# Editing a nanobody against a ParE-like toxin domain

The target is a bacterial ParE-like toxin domain-containing protein.

Target sequence: MRHFASPSYWECYERLPENIRNIANKNFKLLKTNPSLPSLHLKKVKRYYSVRIGMKYRALGIGIKEGILWFWIGTHSEYDKIISQIG

Starting nanobody, numbered sequentially along the chain: QVKLEESGGGSVQAGGSLRLSCAASGHISLILAMGWFRQVPGKEREGVARIEILTDRKWYADSVRDRFTISQDNAKNTVYLQMNSLKLEDTAIYYCTLEAILSEDEPEFEIVWGQGTQVTVSS

The two are predicted to dock like this:
Amino acid sequence: MRHFASPSYWECYERLPENIRNIANKNFKLLKTNPSLPSLHLKKVKRYYSVRIGMKYRALGIGIKEGILWFWIGTHSEYDKIISQIG
Amino acid sequence: QVKLEESGGGSVQAGGSLRLSCAASGHISLILAMGWFRQVPGKEREGVARIEILTDRKWYADSVRDRFTISQDNAKNTVYLQMNSLKLEDTAIYYCTLEAILSEDEPEFEIVWGQGTQVTVSS
């Protein structure tokens, strides 16, 4: 399974605190090699995928032919609002 | 098939205002962002304004900050660029952009560009 990130993901990523960007980098390396790690909390919510980035952050993706396209990363509270809109 | 319908361009004297509109239509699974780029002949395209549709977060180029305002009408899949205090250097072709996931059966990220709208600012 392959993982891709859109320009919108990177715009969100650049606004993150440095320590959270580091966790995101680590977690996406782990997604490529060991996606079943419990700390990742990779799960599917309808057609969307989410992963945990530390305690307070989440990333959102959508399934594509070749894998998952990640399009957003941000706080858990923003995640809840977005999922209620599109989920 | 996705289309961007652009309007609102034209000629205006320096200090005046124009409002650009861009409506997205067609088979779109999820809109992530919309915005404008502009191009002066002989130069590369440059970003002007961008809005993240899901969060309403906005970005502006330094050259237009405080003079231009981007906004959205989610019900119509439309964004607007209010351009105030226009300067001669704002003369350019303005291109609407759409960042979206197209198709529900085989979702794919795409950037779609409009045909462009001429804005001419004269003294």

Every structure and binding outcome described here was computed, and none was measured experimentally.

## L54->R

Comparing L54->R with the parent, here the starting design, predicted binding heavily favored the parent. The binder's L54, in CDR2, had packed against I82 on a target helix, whereas the arginine mutant could not be placed reliably on the target. A long, charged side chain was probably a poor substitute at this hydrophobic contact.

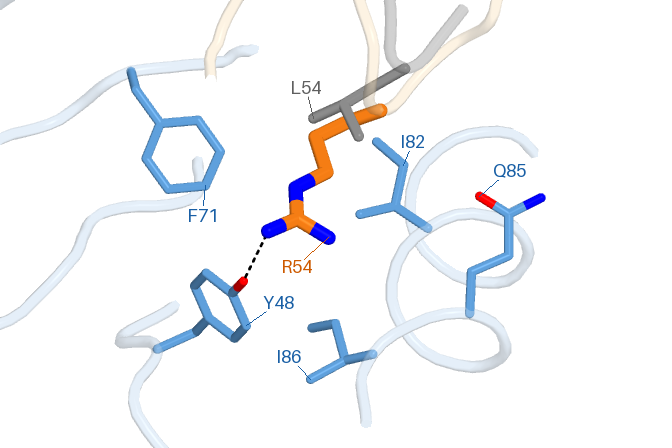
L54->R beside target F71, I82 and I86, with the old side chain in gray, the new one in orange and target residues in blue. Dashes in these pictures mark polar contacts in a single prediction; the text follows the consensus of the predictions, so the two can differ.

## F109->V

Predicted affinity fell after F109->V. In CDR3, valine touched the same target residues as phenylalanine, S6, P7 and L69, and the binder's R50 and E99 even gained hydrogen bonds to target S8. The contacts therefore did not explain the loss, although the smaller side chain may have covered the patch less fully.

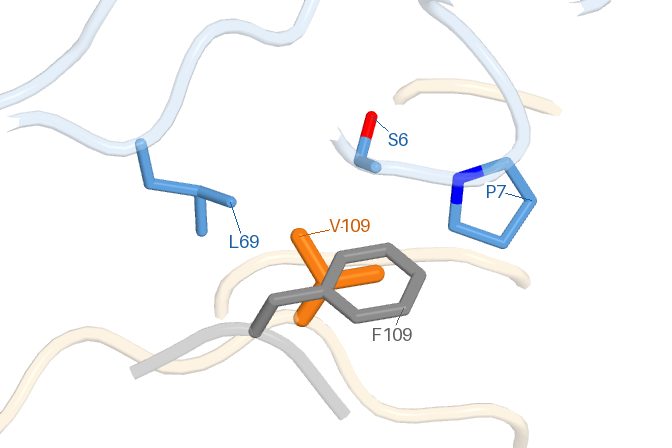
F109->V with target S6, P7 and L69.

## L54->W

Relative to the parent, L54->W made the modelled interaction much weaker. Leucine's contact with target I82 gave way to a complex with no well-defined arrangement. Tryptophan is largely hydrophobic, so its failure suggested that size and shape also mattered here.

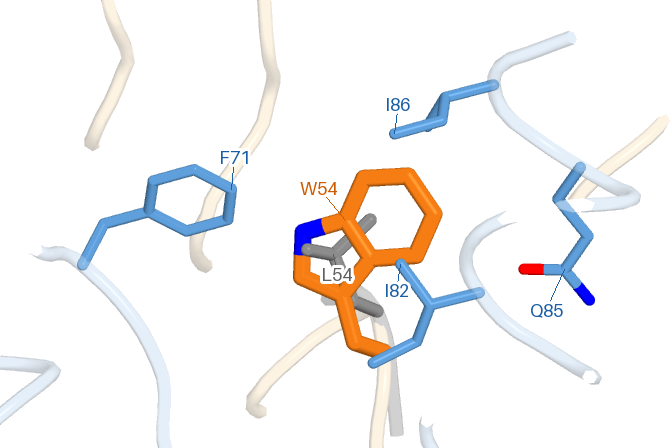
L54->W near target F71, I82, Q85 and I86.

## L32->V/L54->T/I101->Q/F109->L

The L32->V/L54->T/I101->Q/F109->L mutant was predicted to perform far worse than the parent, and its placement was uncertain. In the parent, L32 in CDR1 had rested on target S8 and F71, L54 on target I82, I101 in CDR3 on target I62 and F71, and F109 on target S6, P7 and L69. Each became smaller or more polar, which plausibly eroded the hydrophobic interface, but no single edit could be blamed.

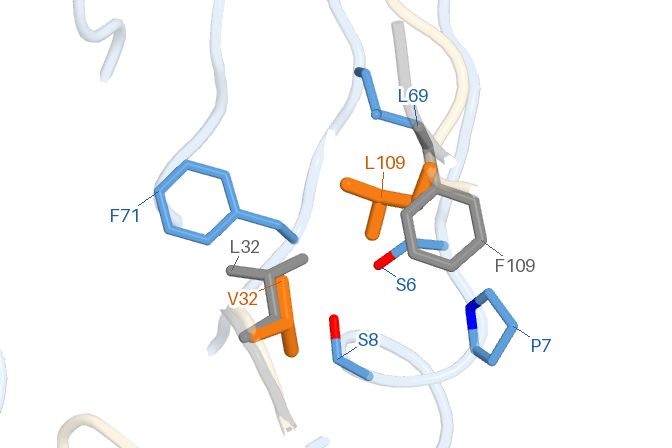
F109->L and L32->V overlaid on the parent's pose, with target S6, P7, S8, L69 and F71.

## L32->N

Between L32->N and the parent, computed binding went to the parent by a wide margin. Leucine had lain against target S8 and F71, while the asparagine mutant found no dependable binding mode. The two side chains are similar in size, so the likely cost was a polar amide next to the target's aromatic ring.

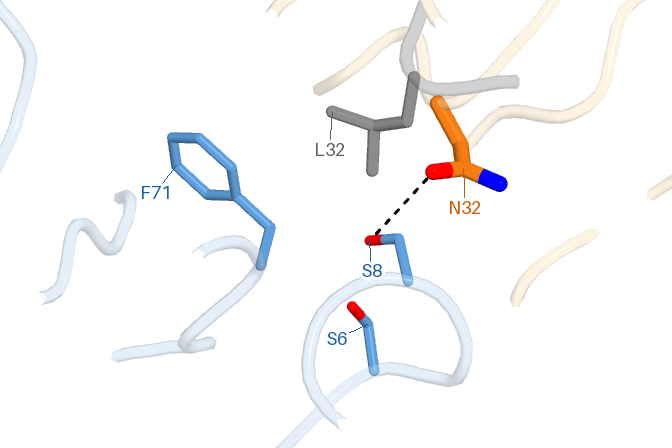
L32->N with target S6, S8 and F71.

## S29->F

After S29->F, predicted affinity improved, and this mutant became the parent. Serine in CDR1 had hydrogen-bonded to target R47, including through the backbone. Phenylalanine gave that up and packed against I62 on a target strand. Elsewhere in the binder, E104 gained a backbone hydrogen bond to target R47, and F109 lost contact with target L69. Covering a hydrophobic side chain was apparently worth more than the serine's polar bonds.

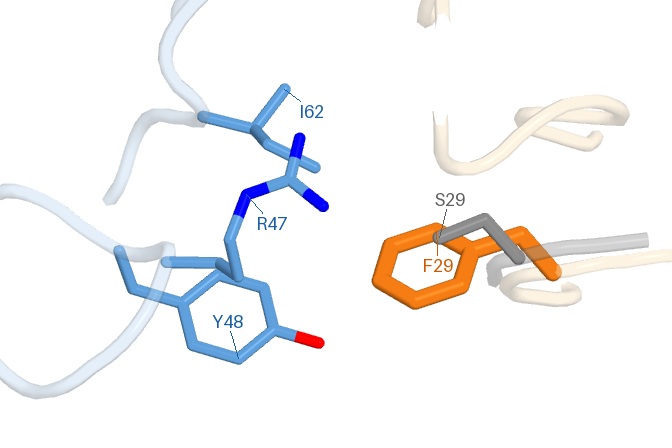
S29->F with target R47, Y48 and I62.

## E52->L/E106->Y/P107->Y/E108->K

E52->L/E106->Y/P107->Y/E108->K strengthened the predicted interaction, and all four edits were carried into the new parent. In CDR2, position 52 traded a salt bridge with target R15 for leucine packing on target S8 and E11. In CDR3, E106 had made no lasting contact, but Y106 lay against target K65. Y107 kept the proline's contacts with target I62 and I64, and also packed against and hydrogen-bonded to target R47. K108 only grazed target I64, where the glutamate had had no stable partner.

Around these edits, the binder's F29 extended onto target R47 and Y48, and its R50 formed a salt bridge with target E11. Binder L32 lost target S8, and binder E104 lost its bond to target R47. Tyrosine suits lysine and arginine neighbors because its ring can lie along their side chains, though the gain could not be assigned to any one edit.

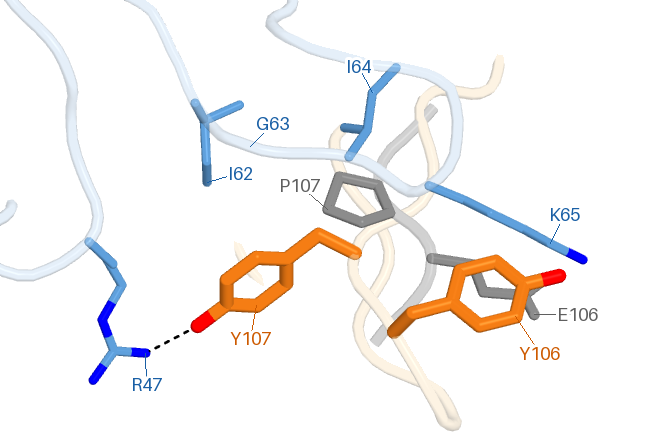
P107->Y and E106->Y with target R47, I62, I64 and K65.

## R50->H/R57->D/E99->M/Y106->Q

Against the target, R50->H/R57->D/E99->M/Y106->Q was predicted to fare far worse than the parent, with no trustworthy pose. The edits removed the salt bridge from R50 to target E11, the arginine at 57 that had packed on target R15 despite their like charges, and the ring at 106 beside target K65. E99 in CDR3 had packed on target P7 and S8 and hydrogen-bonded to target S6 and S8, including the S8 backbone. Methionine is poorly suited to such bonding, but any of these losses could have contributed.

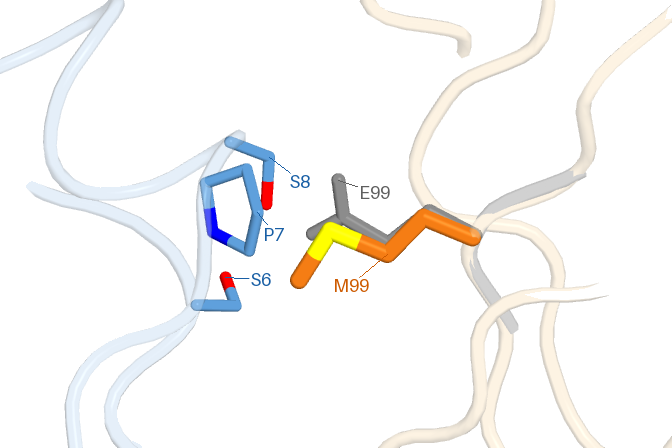
E99->M superimposed on the parent's pose, with target S6, P7 and S8.

## R57->P/K58->R/I101->F/Y107->K

For R57->P/K58->R/I101->F/Y107->K versus the parent, predicted binding strongly favored the parent, and the mutant did not settle into a credible complex. Binder R57 had packed on target R15, and K58 had made a backbone hydrogen bond to it, so a proline might have distorted this stretch. Phenylalanine added bulk where I101 had met target I62. Lysine at 107 removed the ring that had touched target R47, I62 and I64, and brought a positive charge toward that arginine. These possible costs could not be separated.

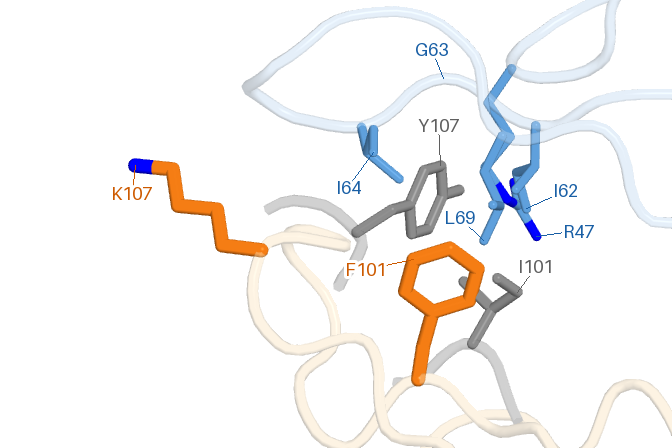
Y107->K and I101->F with target R47, I62, I64 and L69.

## Y106->F

Predicted affinity was essentially unchanged by Y106->F, and the parent kept its tyrosine. Phenylalanine packed against target K65 just as tyrosine had, suggesting that the hydroxyl added little.

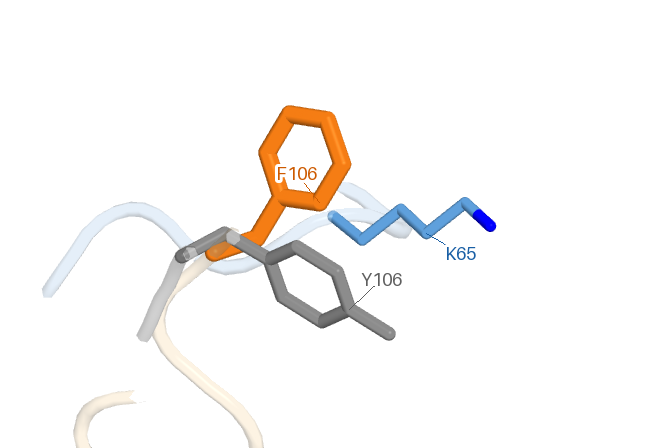
Y106->F beside target K65.

## L54->K

L54->K greatly weakened the modelled interaction relative to the parent. By this stage leucine touched both F71 and I82 of the target, and lysine left the binder without a reliable placement. Together with the arginine and tryptophan results, this pointed to a site that preferred a moderately sized, nonpolar side chain.

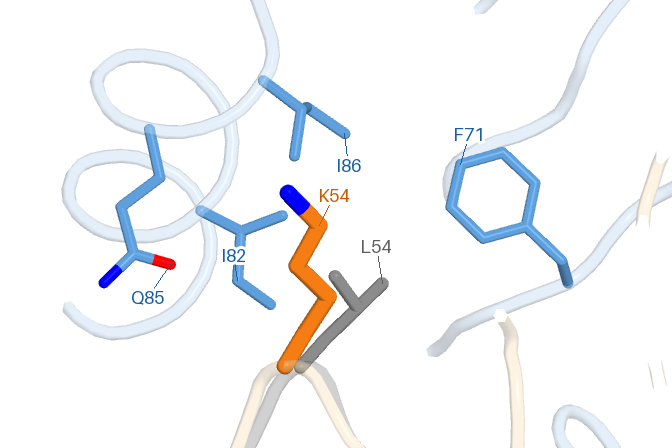
L54->K laid onto the parent's pose, with target F71, I82, Q85 and I86.

## F29->L/Y107->P/K108->E/F109->D

The F29->L/Y107->P/K108->E/F109->D form did far worse than the parent in the prediction. L29 retained target R47 but lost Y48 and I62. P107 met target F4 instead of R47, I62 and I64, and position 108 went from brushing target I64 to brushing L69. D109 kept target S6 and P7 but not L69, and binder Y106 left target K65.

There were gains too: binder I101 reached target L69, and binder E104 formed a salt bridge with target R47 and a backbone hydrogen bond with target K65. CDR3 appeared to have shifted, and its new contacts evidently did not make up for the combined changes, which removed three aromatic rings.

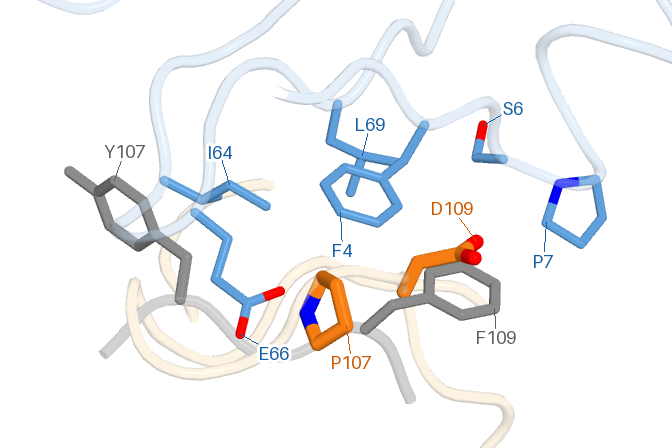
Y107->P and F109->D, with the parent laid onto the mutant's pose, near target F4, S6, P7, I64 and L69.

## E104->T

Set against the parent, E104->T had the advantage in predicted binding and became the new parent. Neither glutamate nor threonine held a persistent target contact at this CDR3 position, so the contacts offered no explanation. An effect on loop shape or overall charge was possible but unproven.

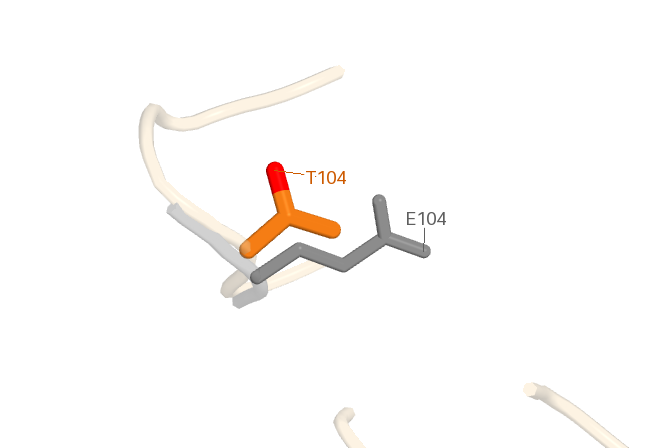
E104->T, with no target residue near enough to be drawn.

## Y106->L

Computed affinity dropped after Y106->L. Leucine still packed on target K65, and the binder's Y107 picked up target I64, so no missing contact accounted for the decline. Since phenylalanine had been tolerated, a flat aromatic ring probably lay along the lysine better than a branched aliphatic chain did.

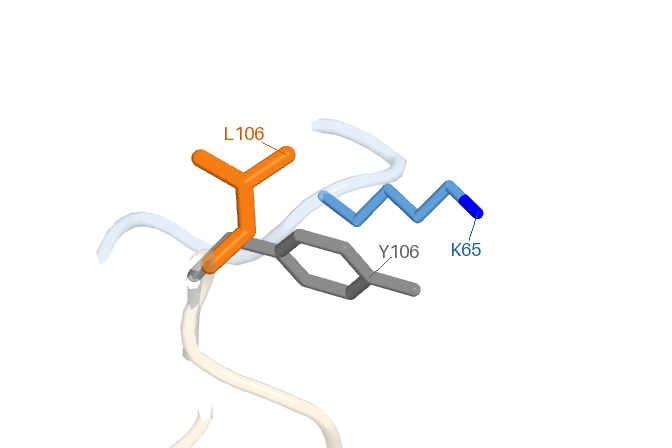
Y106->L beside target K65.

## L102->I

L102->I left the predicted interaction neither appreciably stronger nor weaker, and it was not adopted. Neither side chain made regular contact with the target from this CDR3 position, consistent with a conservative exchange having little effect.

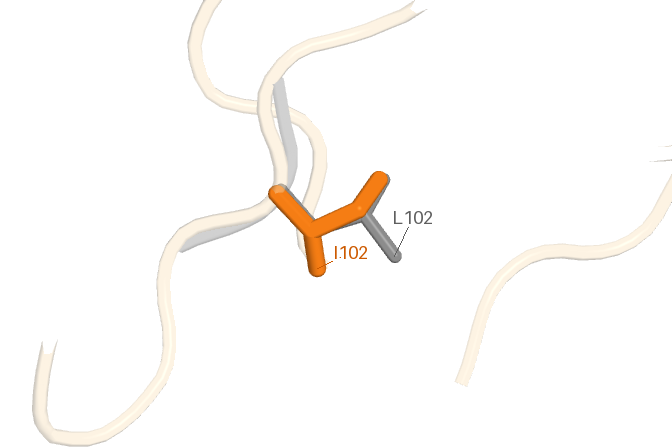
L102->I, with no target residue within drawing range.

## L52->H/R57->D/I101->M/Y106->E

The L52->H/R57->D/I101->M/Y106->E mutant was predicted to bind far worse than the parent, and its position on the target was unresolved. Binder L52 had packed on target S8 and E11, I101 on target I62, and Y106 on target K65. R57 had lain against target R15 and formed a salt bridge with target E78. Aspartate at 57 and glutamate at 106 might have complemented target R15 and K65, but they sacrificed packing, and the aspartate could have repelled target E78. The individual contributions remained unknown.

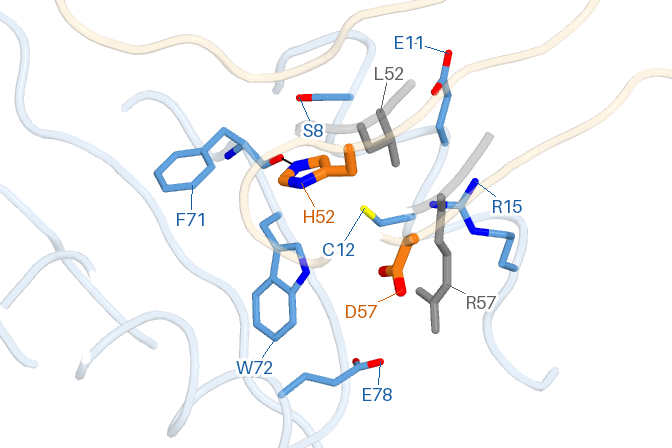
L52->H and R57->D with target S8, E11, R15 and E78.

## T55->Y

With T55->Y, the predicted comparison favored the parent. Threonine in CDR2 had only skimmed target W72 and I82. Tyrosine packed on I82, but the binder's neighboring L54 lost that same contact, while its I111 gained one with target P7. The ring may simply have displaced a leucine that was better suited to the site.

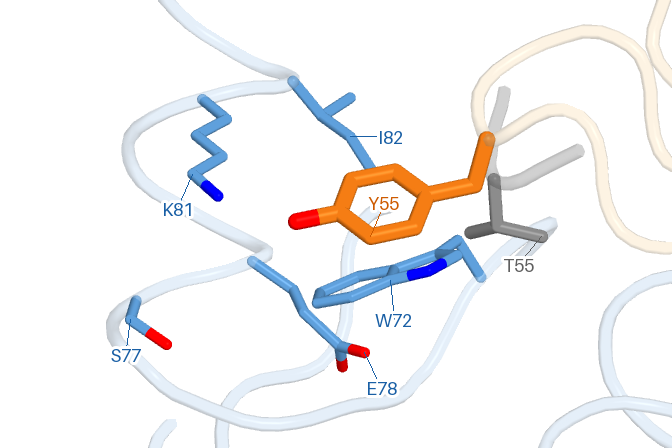
T55->Y with target W72, E78, K81 and I82.

## F29->L

Expected affinity was reduced by F29->L. Phenylalanine had spanned target R47, Y48 and I62, whereas leucine hardly reached R47. Binder L30 also lost target I86, Y106 lost target K65, and Y107 exchanged target I62 for I64. Binder T104 gained packing on target I64 and a backbone hydrogen bond with target K65, but this did not compensate. The ring at 29 therefore seemed to help seat both CDR1 and CDR3.

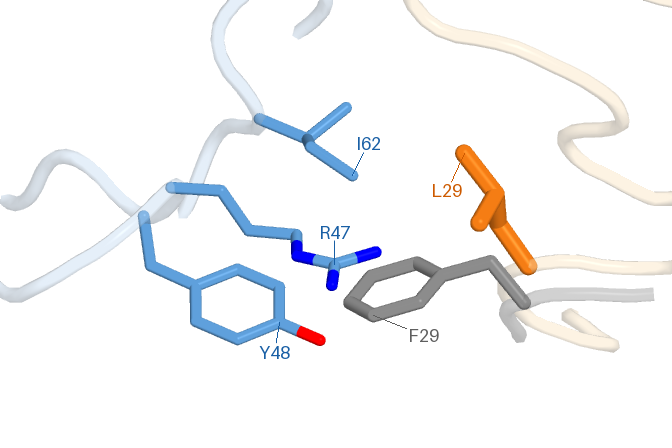
F29->L with target R47, Y48 and I62.

## The best design and what the predictions favored

The best design carried S29->F/E52->L/E104->T/E106->Y/P107->Y/E108->K. It was predicted to bind far better than the starting nanobody, with a confidently modelled interface.

Final sequence: QVKLEESGGGSVQAGGSLRLSCAASGHIFLILAMGWFRQVPGKEREGVARILILTDRKWYADSVRDRFTISQDNAKNTVYLQMNSLKLEDTAIYYCTLEAILSTDYYKFEIVWGQGTQVTVSS

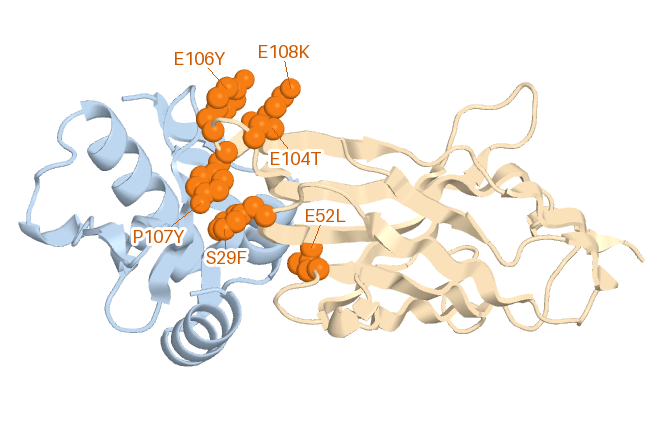
The whole final complex, with the target in pale blue, the binder in pale orange and the side chains that differ from the start as orange spheres.

The predictions favored a hydrophobic core, with binder L30, L32 and L54 gathered around target F71, L30 also reaching target I86, L54 reaching target I82, and I101 resting on target I62. Single edits supported keeping leucine at 32 and 54, while position 30 was never varied.

They also favored aromatic rings on the binder: F29 across target R47, Y48 and I62, tyrosine or phenylalanine at 106 along target K65, and F109 over target S6, P7 and L69. Binder Y107 against target R47 and I62, and L52 against target S8 and E11, came with a favorable group of edits and were not tested alone. Threonine was preferred to glutamate at 104, for no visible reason.

Polar contacts completed the modelled interface, pairing binder R50 with target E11, R57 with target E78, K58 with target R15, and E99 with target S6 and S8. These residues were changed only in combinations, all unfavorable, so keeping them was the cautious choice.

The predictions argued against charge or extra bulk at 54, a polar amide at 32, a large ring at 55, and smaller aliphatic replacements for the rings at 29, 106 and 109.